# Designing a minibinder against Cysteine and histidine-rich protein 1

The target is Cysteine and histidine-rich protein 1 from Heterotremata, possibly a single domain of it.

Target sequence: MRRHSTVILSGVTFFSRPVHCQYSLLGCGWRGPHHEVNSHEQQCQHPNHSGAQVFSHLQRQAENVEEASKIFTQIMSVLSFEKITFNDLQLKPYRTDEFIHKLFYETSRFSALSYQWVIKARLNDNQKDPHLTCNRFITYQLIVKSKPSSPMVVHFMILRGPFGDMRVNPHICQFEFTESNTESPFFALPLPDSAECNKLLAARIIDFRLMMGMVTK

Starting binder sequence: SDEEYEERLIRFFERIVRRGSGRSELSPSLRRLIKELVRKMFERFSDKEAFVEFLLELFEQLERAAKSPNFDFEAFFERYIRRADEFRR

Predicted starting complex, target first:
Amino acid sequence: MRRHSTVILSGVTFFSRPVHCQYSLLGCGWRGPHHEVNSHEQQCQHPNHSGAQVFSHLQRQAENVEEASKIFTQIMSVLSFEKITFNDLQLKPYRTDEFIHKLFYETSRFSALSYQWVIKARLNDNQKDPHLTCNRFITYQLIVKSKPSSPMVVHFMILRGPFGDMRVNPHICQFEFTESNTESPFFALPLPDSAECNKLLAARIIDFRLMMGMVTK
Amino acid sequence: SDEEYEERLIRFFERIVRRGSGRSELSPSLRRLIKELVRKMFERFSDKEAFVEFLLELFEQLERAAKSPNFDFEAFFERYIRRADEFRR
């Protein structure tokens, strides 16, 4: 049984947008129903954090705002391209061993922008610091498989695929493809953390959507 | 400027809808809905992170919709206008 007057009197509820902790500026990530926020705030540890911890949080927030602004500007720039395509693709492993360091992926050939393409990806392991846990990450490259008639600058971005739940940060890459330069460098797949990378590795097949744009003038 | 960005986004949505419907012309009502959505996005999303998140979801859903035959684009844009109106900054 649900009481509408109680929902109105308590303001934002579970059926409405959650509220955040008053200490969110200090780094508290708590979000929940309005009627629970006072209880949380009484137990929140963020006011007791050191100045170094607060500074680190504020610095990270400033970096996130700057990054979001860059991505916004890049997306707006790409929207003026006359040739923009989207392709739903799967990275499938083609070499597997018991050690994750040698895991390689590729897509089937696909058509975009009147050319044929493949994406190759590989797992990377950054274990140079013995005091840190293994930080694994995936890199990928875009390869044109048909002959470019003239140099072309292609912008591309990996998005979550229609059948996947990959959490990926937006990031636009670009590369100039020519008859002699048919393979882009490897770019990092911009995953939010190593846990997301481990999730993708466990799934084996990585569903994604590729946005591609080409500057025509 | 925001006006220039609005125009680019409007043209982009119109291009996807034309491709998905197979028509070279959009109805006046659909054009108005596209313009309304874009203007509301710039009005409601002062936070660029929220703007990009909303935009990328819209890209995903619109591209899926454009592949369906006889898709109701007017209902689609009406739905997203309501979602933009309900966004809390």

Every structure and every effect on binding described here comes from computation, and none has been measured.

## Helix 3 and the target's strands

What does K67R do to the starting design? The binder's K67, on helix 3, has no lasting contact with the target.

The mutation is predicted to be advantageous, and it becomes part of the baseline, the best design so far, on which each step builds. R67 makes no lasting contact at this stage either, so the contacts do not explain the gain.

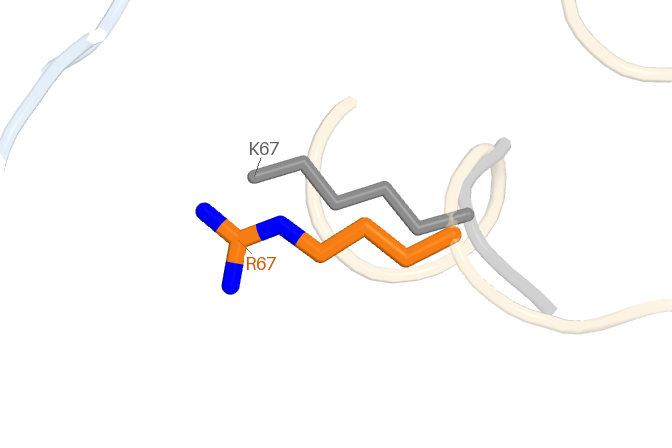
Close-up of K67R, with the old side chain gray and the new one orange; target residues, blue in these views, are too distant to be drawn here. In every panel, a dashed line is a polar contact in that particular model; a bond that most other predictions lack is treated as absent in the text.

How does the binder respond to E63V, one turn back along helix 3? Its E63 rests against the target's T85.

This step is computed to be unfavorable and is dropped. V63 lies against the target's F86 and R209, and the pose shifts. Binder F12 picks up target F86 and binder L56 trades F86 for P170, while binder R15 loses its hydrogen bond to the target's F81 backbone and binder V52 leaves I71. The cost may come from this rearrangement more than from valine itself.

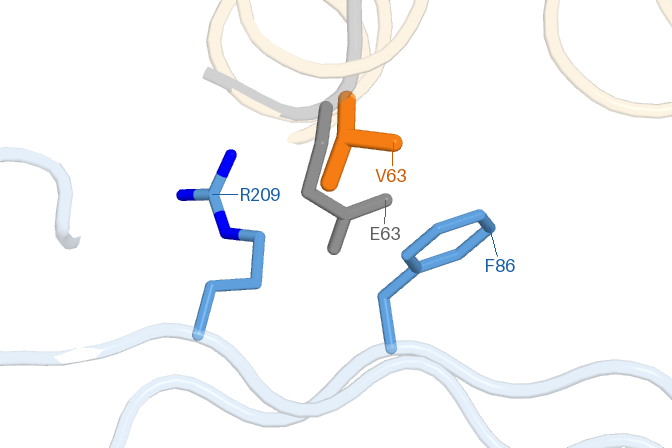
Close-up of E63V with the target's F86 and R209.

## Helix 1 and its neighbors on the target

What happens with L9F, which puts an aromatic ring on helix 1? The binder's L9 sits against L79 in the target's helix.

The mutation is predicted to be severely damaging, and L9 stays. The variant cannot be placed on the target with confidence, so there are no reliable new contacts to read. Leucine and phenylalanine are both hydrophobic, which suggests a problem of shape: the larger, stiffer ring may not fit against the target's helix.

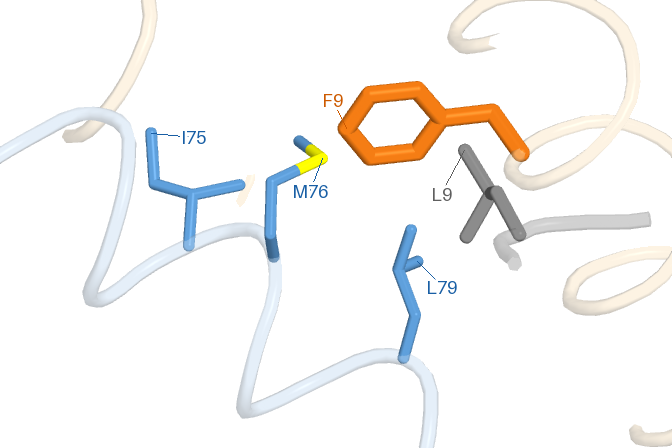
Close-up of L9F with the target's I75, M76 and L79.

How does the opposite exchange, F12L, fare a turn further on? The binder's F12 spans the target's L79 and the strand residue I84.

This is predicted to weaken binding greatly, so the baseline keeps F12. L12 contacts the target's M76 and L79 but not I84, and the binder adopts a different pose. The ring probably supplies the reach needed to hold helix and strand together in one hydrophobic contact.

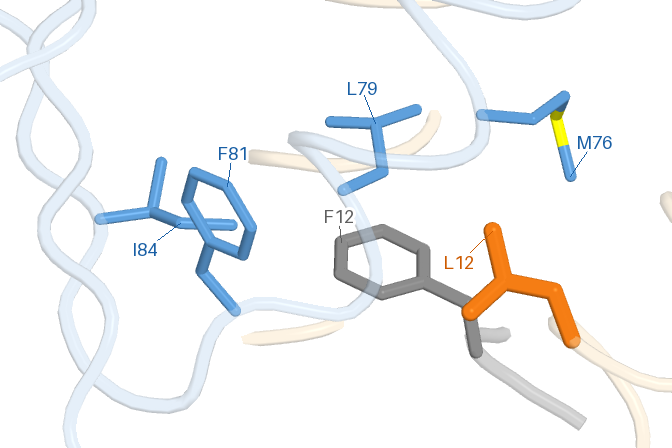
Close-up of F12L with the target's M76, L79, F81 and I84.

What is the effect of R19W, further along helix 1? The binder's R19 donates a hydrogen bond to the backbone of the target's E82, in a loop.

The step is computed to be strongly unfavorable and is not kept. No trustworthy pose emerges. Arginine can reach a backbone carbonyl with its long, flexible side chain, whereas tryptophan is bulky and largely nonpolar, so it may both lose that bond and crowd a polar edge.

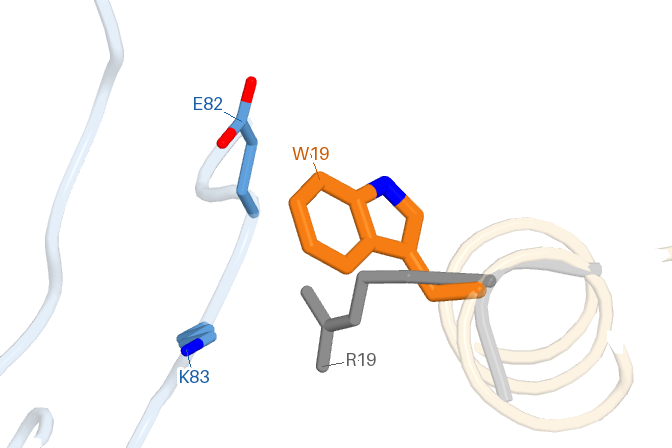
Close-up of R19W, laid onto the earlier design's pose, with the target's E82 and K83.

## Helices 1 and 3 across the binding face

What comes of L55Y/F59D, a pair of mutations on helix 3? The binder's L55 only grazes the target's I75 and M76, while its F59 nestles against I75, I84 and F86.

The pair is predicted to be highly damaging, and the baseline is unchanged. The model finds no dependable arrangement for the complex. Replacing an aromatic ring with a charged aspartate among hydrophobic residues is a plausible cause, since burying a charge without a partner is costly. Tyrosine could also crowd position 55, and neither mutation is tested alone.

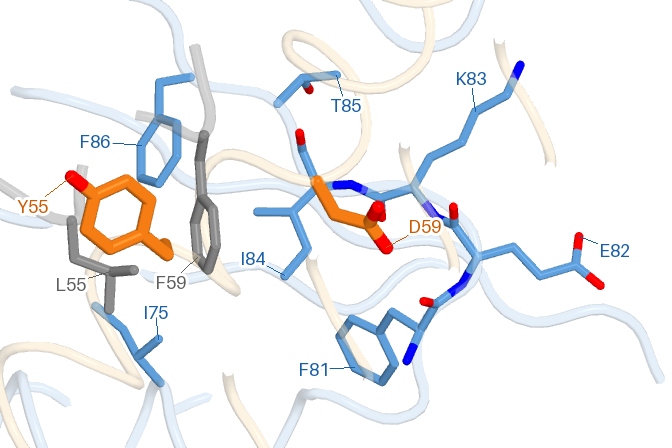
Close-up of L55Y/F59D, laid onto the earlier design's pose, with target residues including I75, I84 and F86.

How does R8I/E60N, with one mutation on each of these helices, compare with the baseline? The binder's R8 leans on the target's L79, and its E60 has no persistent partner.

Together they are predicted to strengthen binding, and both are carried forward. I8 contacts the target's L79 and S80. N60 hydrogen-bonds to the backbone of target R160, and its own backbone bonds to target R209. The pose also shifts: binder L9 moves from L79 to M76, V52 exchanges I71 for I75 and P170, and L56 leaves F86.

Isoleucine seems a natural match for a leucine surface, and a short amide is well suited to pairing with exposed backbone. Either or both could account for the gain.

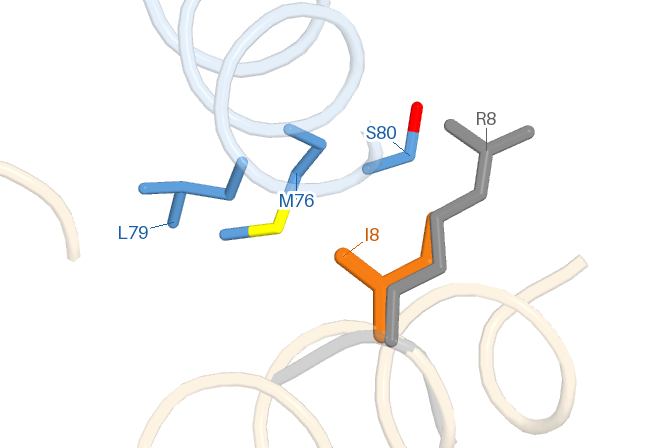
Close-up of R8I with the target's M76, L79 and S80.

What follows from R64T, one turn beyond the new asparagine? The binder's R64 lies against the target's loop residue P162 and hydrogen-bonds to its backbone.

The mutation is computed to be favorable and joins the baseline. T64 gives up P162 and forms a hydrogen bond with the target's R209. Nearby, binder N60 gains contact with target L159, and binder R67 now bonds to the backbone of target F86. A small hydroxyl side chain likely suits R209 better than another positive charge does, and it may let helix 3 settle against the strands.

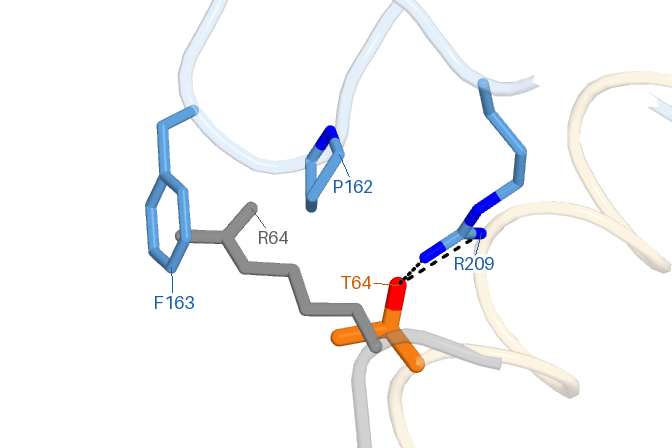
Close-up of R64T with the target's P162, F163 and R209.

## Along helix 3 and the binder's C-terminal end

What does R89N change at the binder's C-terminus? R89 lies in a loop and has no regular contact with the target.

The mutation is predicted to be tolerated, with no clear gain, so the baseline keeps R89. N89 finds no steady partner either, as might be expected of a position facing solvent.

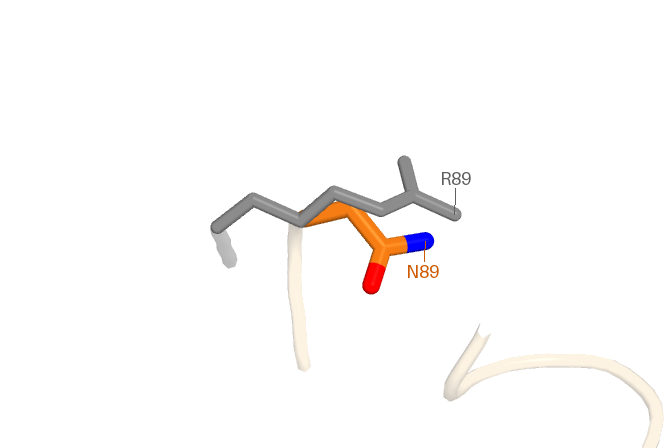
Close-up of R89N, with no target residue near enough to be drawn.

How is Q61R received on helix 3? The binder's Q61 just brushes the target's R160.

The computed effect is about neutral, and the mutation is left out. R61 brings its positive charge close to that of target R160. Any repulsion appears to cost little, perhaps because both flexible side chains can turn toward water.

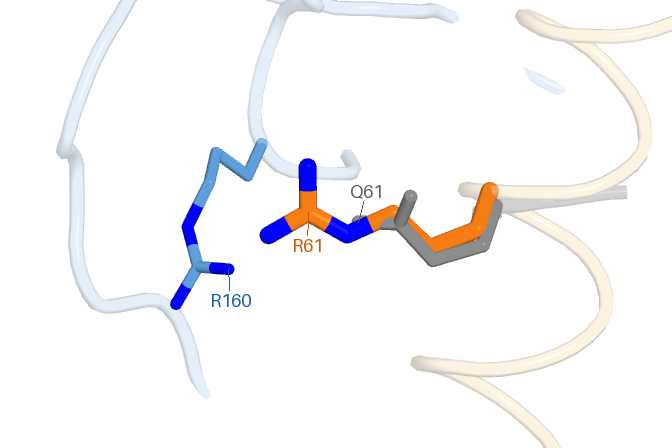
Close-up of Q61R with the target's R160.

What does an extra carbon do in V52I? The binder's V52, earlier in helix 3, contacts the target's F72, I75 and P170.

Predicted binding is essentially unchanged, and V52 remains. I52 keeps those partners and adds target I71, but binder K48 loses S69 and binder N60 loses L159. The site seems to have room for either branched side chain, with gains and losses roughly cancelling.

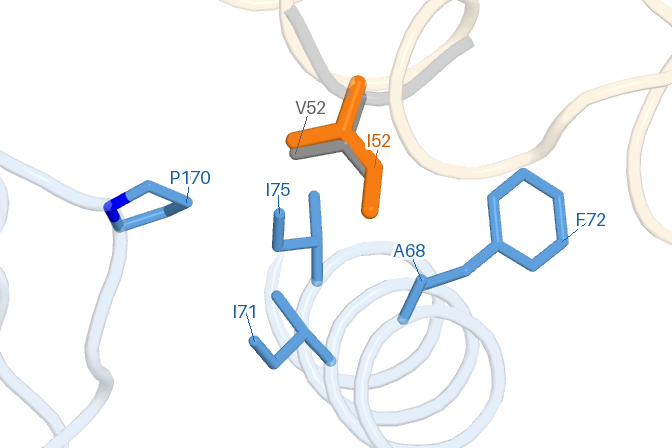
Close-up of V52I with the target's A68, I71, F72, I75 and P170.

What happens when K48L removes a charge near the start of helix 3? The binder's K48 stretches along the target's A68, S69 and F72.

This step is predicted to be tolerated but offers no advantage, and it is not adopted. L48 touches the same target residues, while binder V52 loses I75. Lysine probably works here through its hydrocarbon stem, which leucine can imitate.

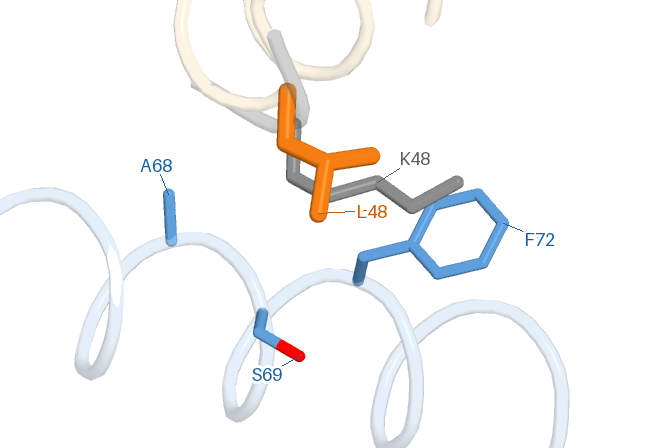
Close-up of K48L with the target's A68, S69 and F72.

How does E63V behave on the present baseline? The binder's E63 now rests against the target's F86 and R209.

This time the mutation is computed to be neutral, and E63 is retained. V63 keeps both partners, though binder N60 loses target L159. Valine was predicted to be unfavorable earlier, when it came with a shift in pose. Glutamate now already occupies the spot that valine took then, which may be why the exchange matters less.

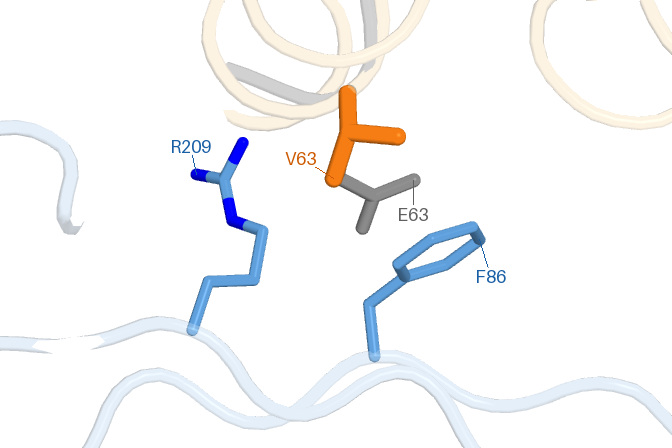
Close-up of E63V with the target's F86 and R209.

What is the result of combining two earlier mutations as E63V/R89N? In the baseline, binder E63 contacts target F86 and R209, and binder R89 has no stable partner.

The pair is predicted to be tolerated, performing much like the baseline, and is set aside. V63 again meets the target's F86 and R209, and N89 makes only a glancing contact with target R17. Each mutation is neutral alone on this baseline, and they show no sign of cooperating.

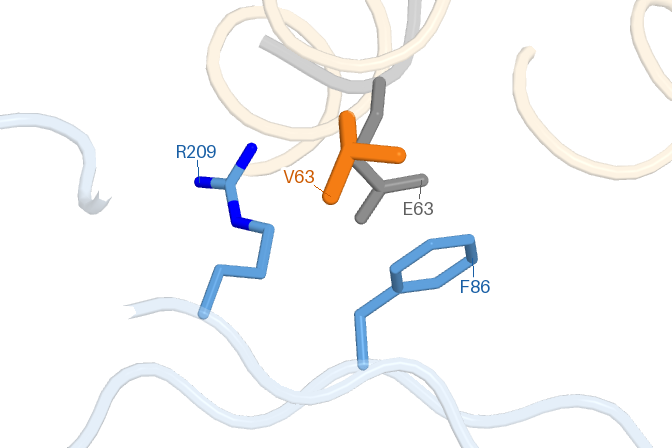
Close-up of E63V with the target's F86 and R209.

What does shortening a side chain with E49A do? The binder's E49, on helix 3, skims the target's A68.

The prediction shows no appreciable change in binding, so E49 stays. A49 is similarly marginal against A68, and binder V52 gains target I71. The glutamate apparently contributes little at this edge.

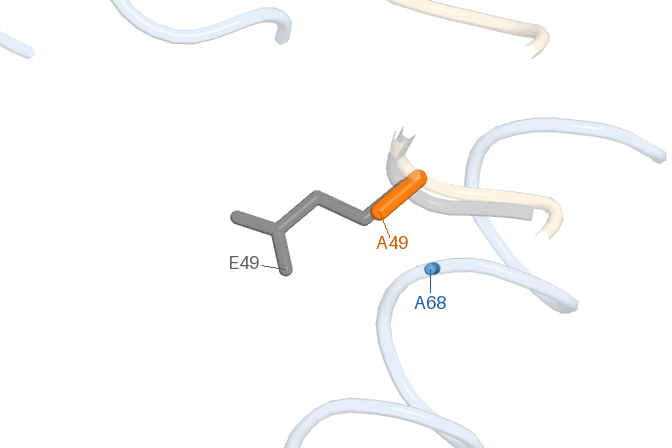
Close-up of E49A with the target's A68.

How does the same exchange play out on helix 4, as E86A? The binder's E86 lies against the target's H4 and T6, and its backbone hydrogen-bonds to target R17.

The mutation is computed to be about neutral and is not carried forward. A86 keeps no steady contact with the target, and binder N60 loses target L159. That these losses cost so little suggests that the target's N-terminal loops provide only peripheral support.

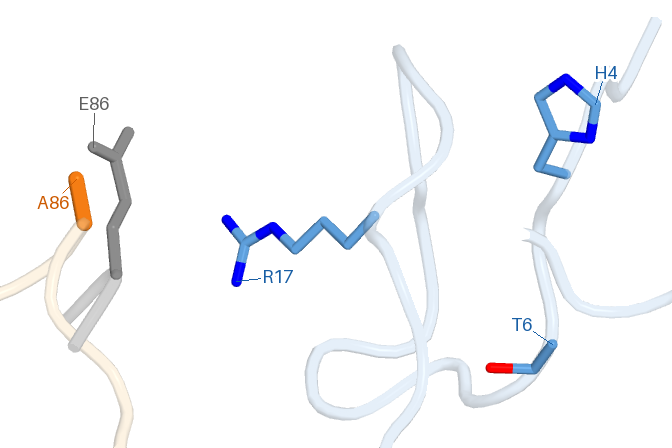
Close-up of E86A with the target's H4, T6 and R17.

## The whole interface

The best design is the baseline reached with R64T, and it carries R8I/E60N/R64T/K67R. It is predicted to bind far better than the starting design, with a confidently modelled interface.

Its sequence is: SDEEYEEILIRFFERIVRRGSGRSELSPSLRRLIKELVRKMFERFSDKEAFVEFLLELFNQLETAARSPNFDFEAFFERYIRRADEFRR

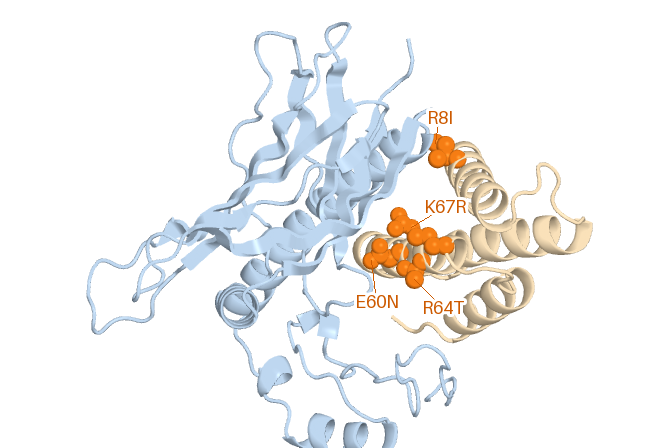
The whole final complex, with the target pale blue, the binder pale orange and the side chains that differ from the start as orange spheres.

The predictions favor a hydrophobic face that covers the target's helix at F72, I75, M76 and L79 and extends to I84, F86, L159, P170 and M211. On the binder, they favor leucine at 9 and phenylalanine at 12, and probably at 59, although that position was changed only in a pair. Binder Y5, I8, F42, F51, V52 and L56 complete this face. Position 52 accepts valine or isoleucine, and position 48 accepts lysine or leucine.

Beside this face, the predictions favor polar side chains that hydrogen-bond to the target's backbone and to its R209. Binder N60, introduced together with I8, bonds to target R160 and R209, and T64 also bonds to R209. Binder R15 reaches the backbone of target F81. In the final model, binder R67 bonds to the backbone of target F86 and forms a salt bridge with D88, despite lying near the positive R209.

The predictions argue against a ring at binder position 9, shrinking F12 to leucine, tryptophan in place of R19, and the L55Y/F59D pair with its charge in the hydrophobic face. The mutations tried at 49, 61, 86 and 89 make little predicted difference, and valine at 63 is neutral or unfavorable depending on the surrounding design.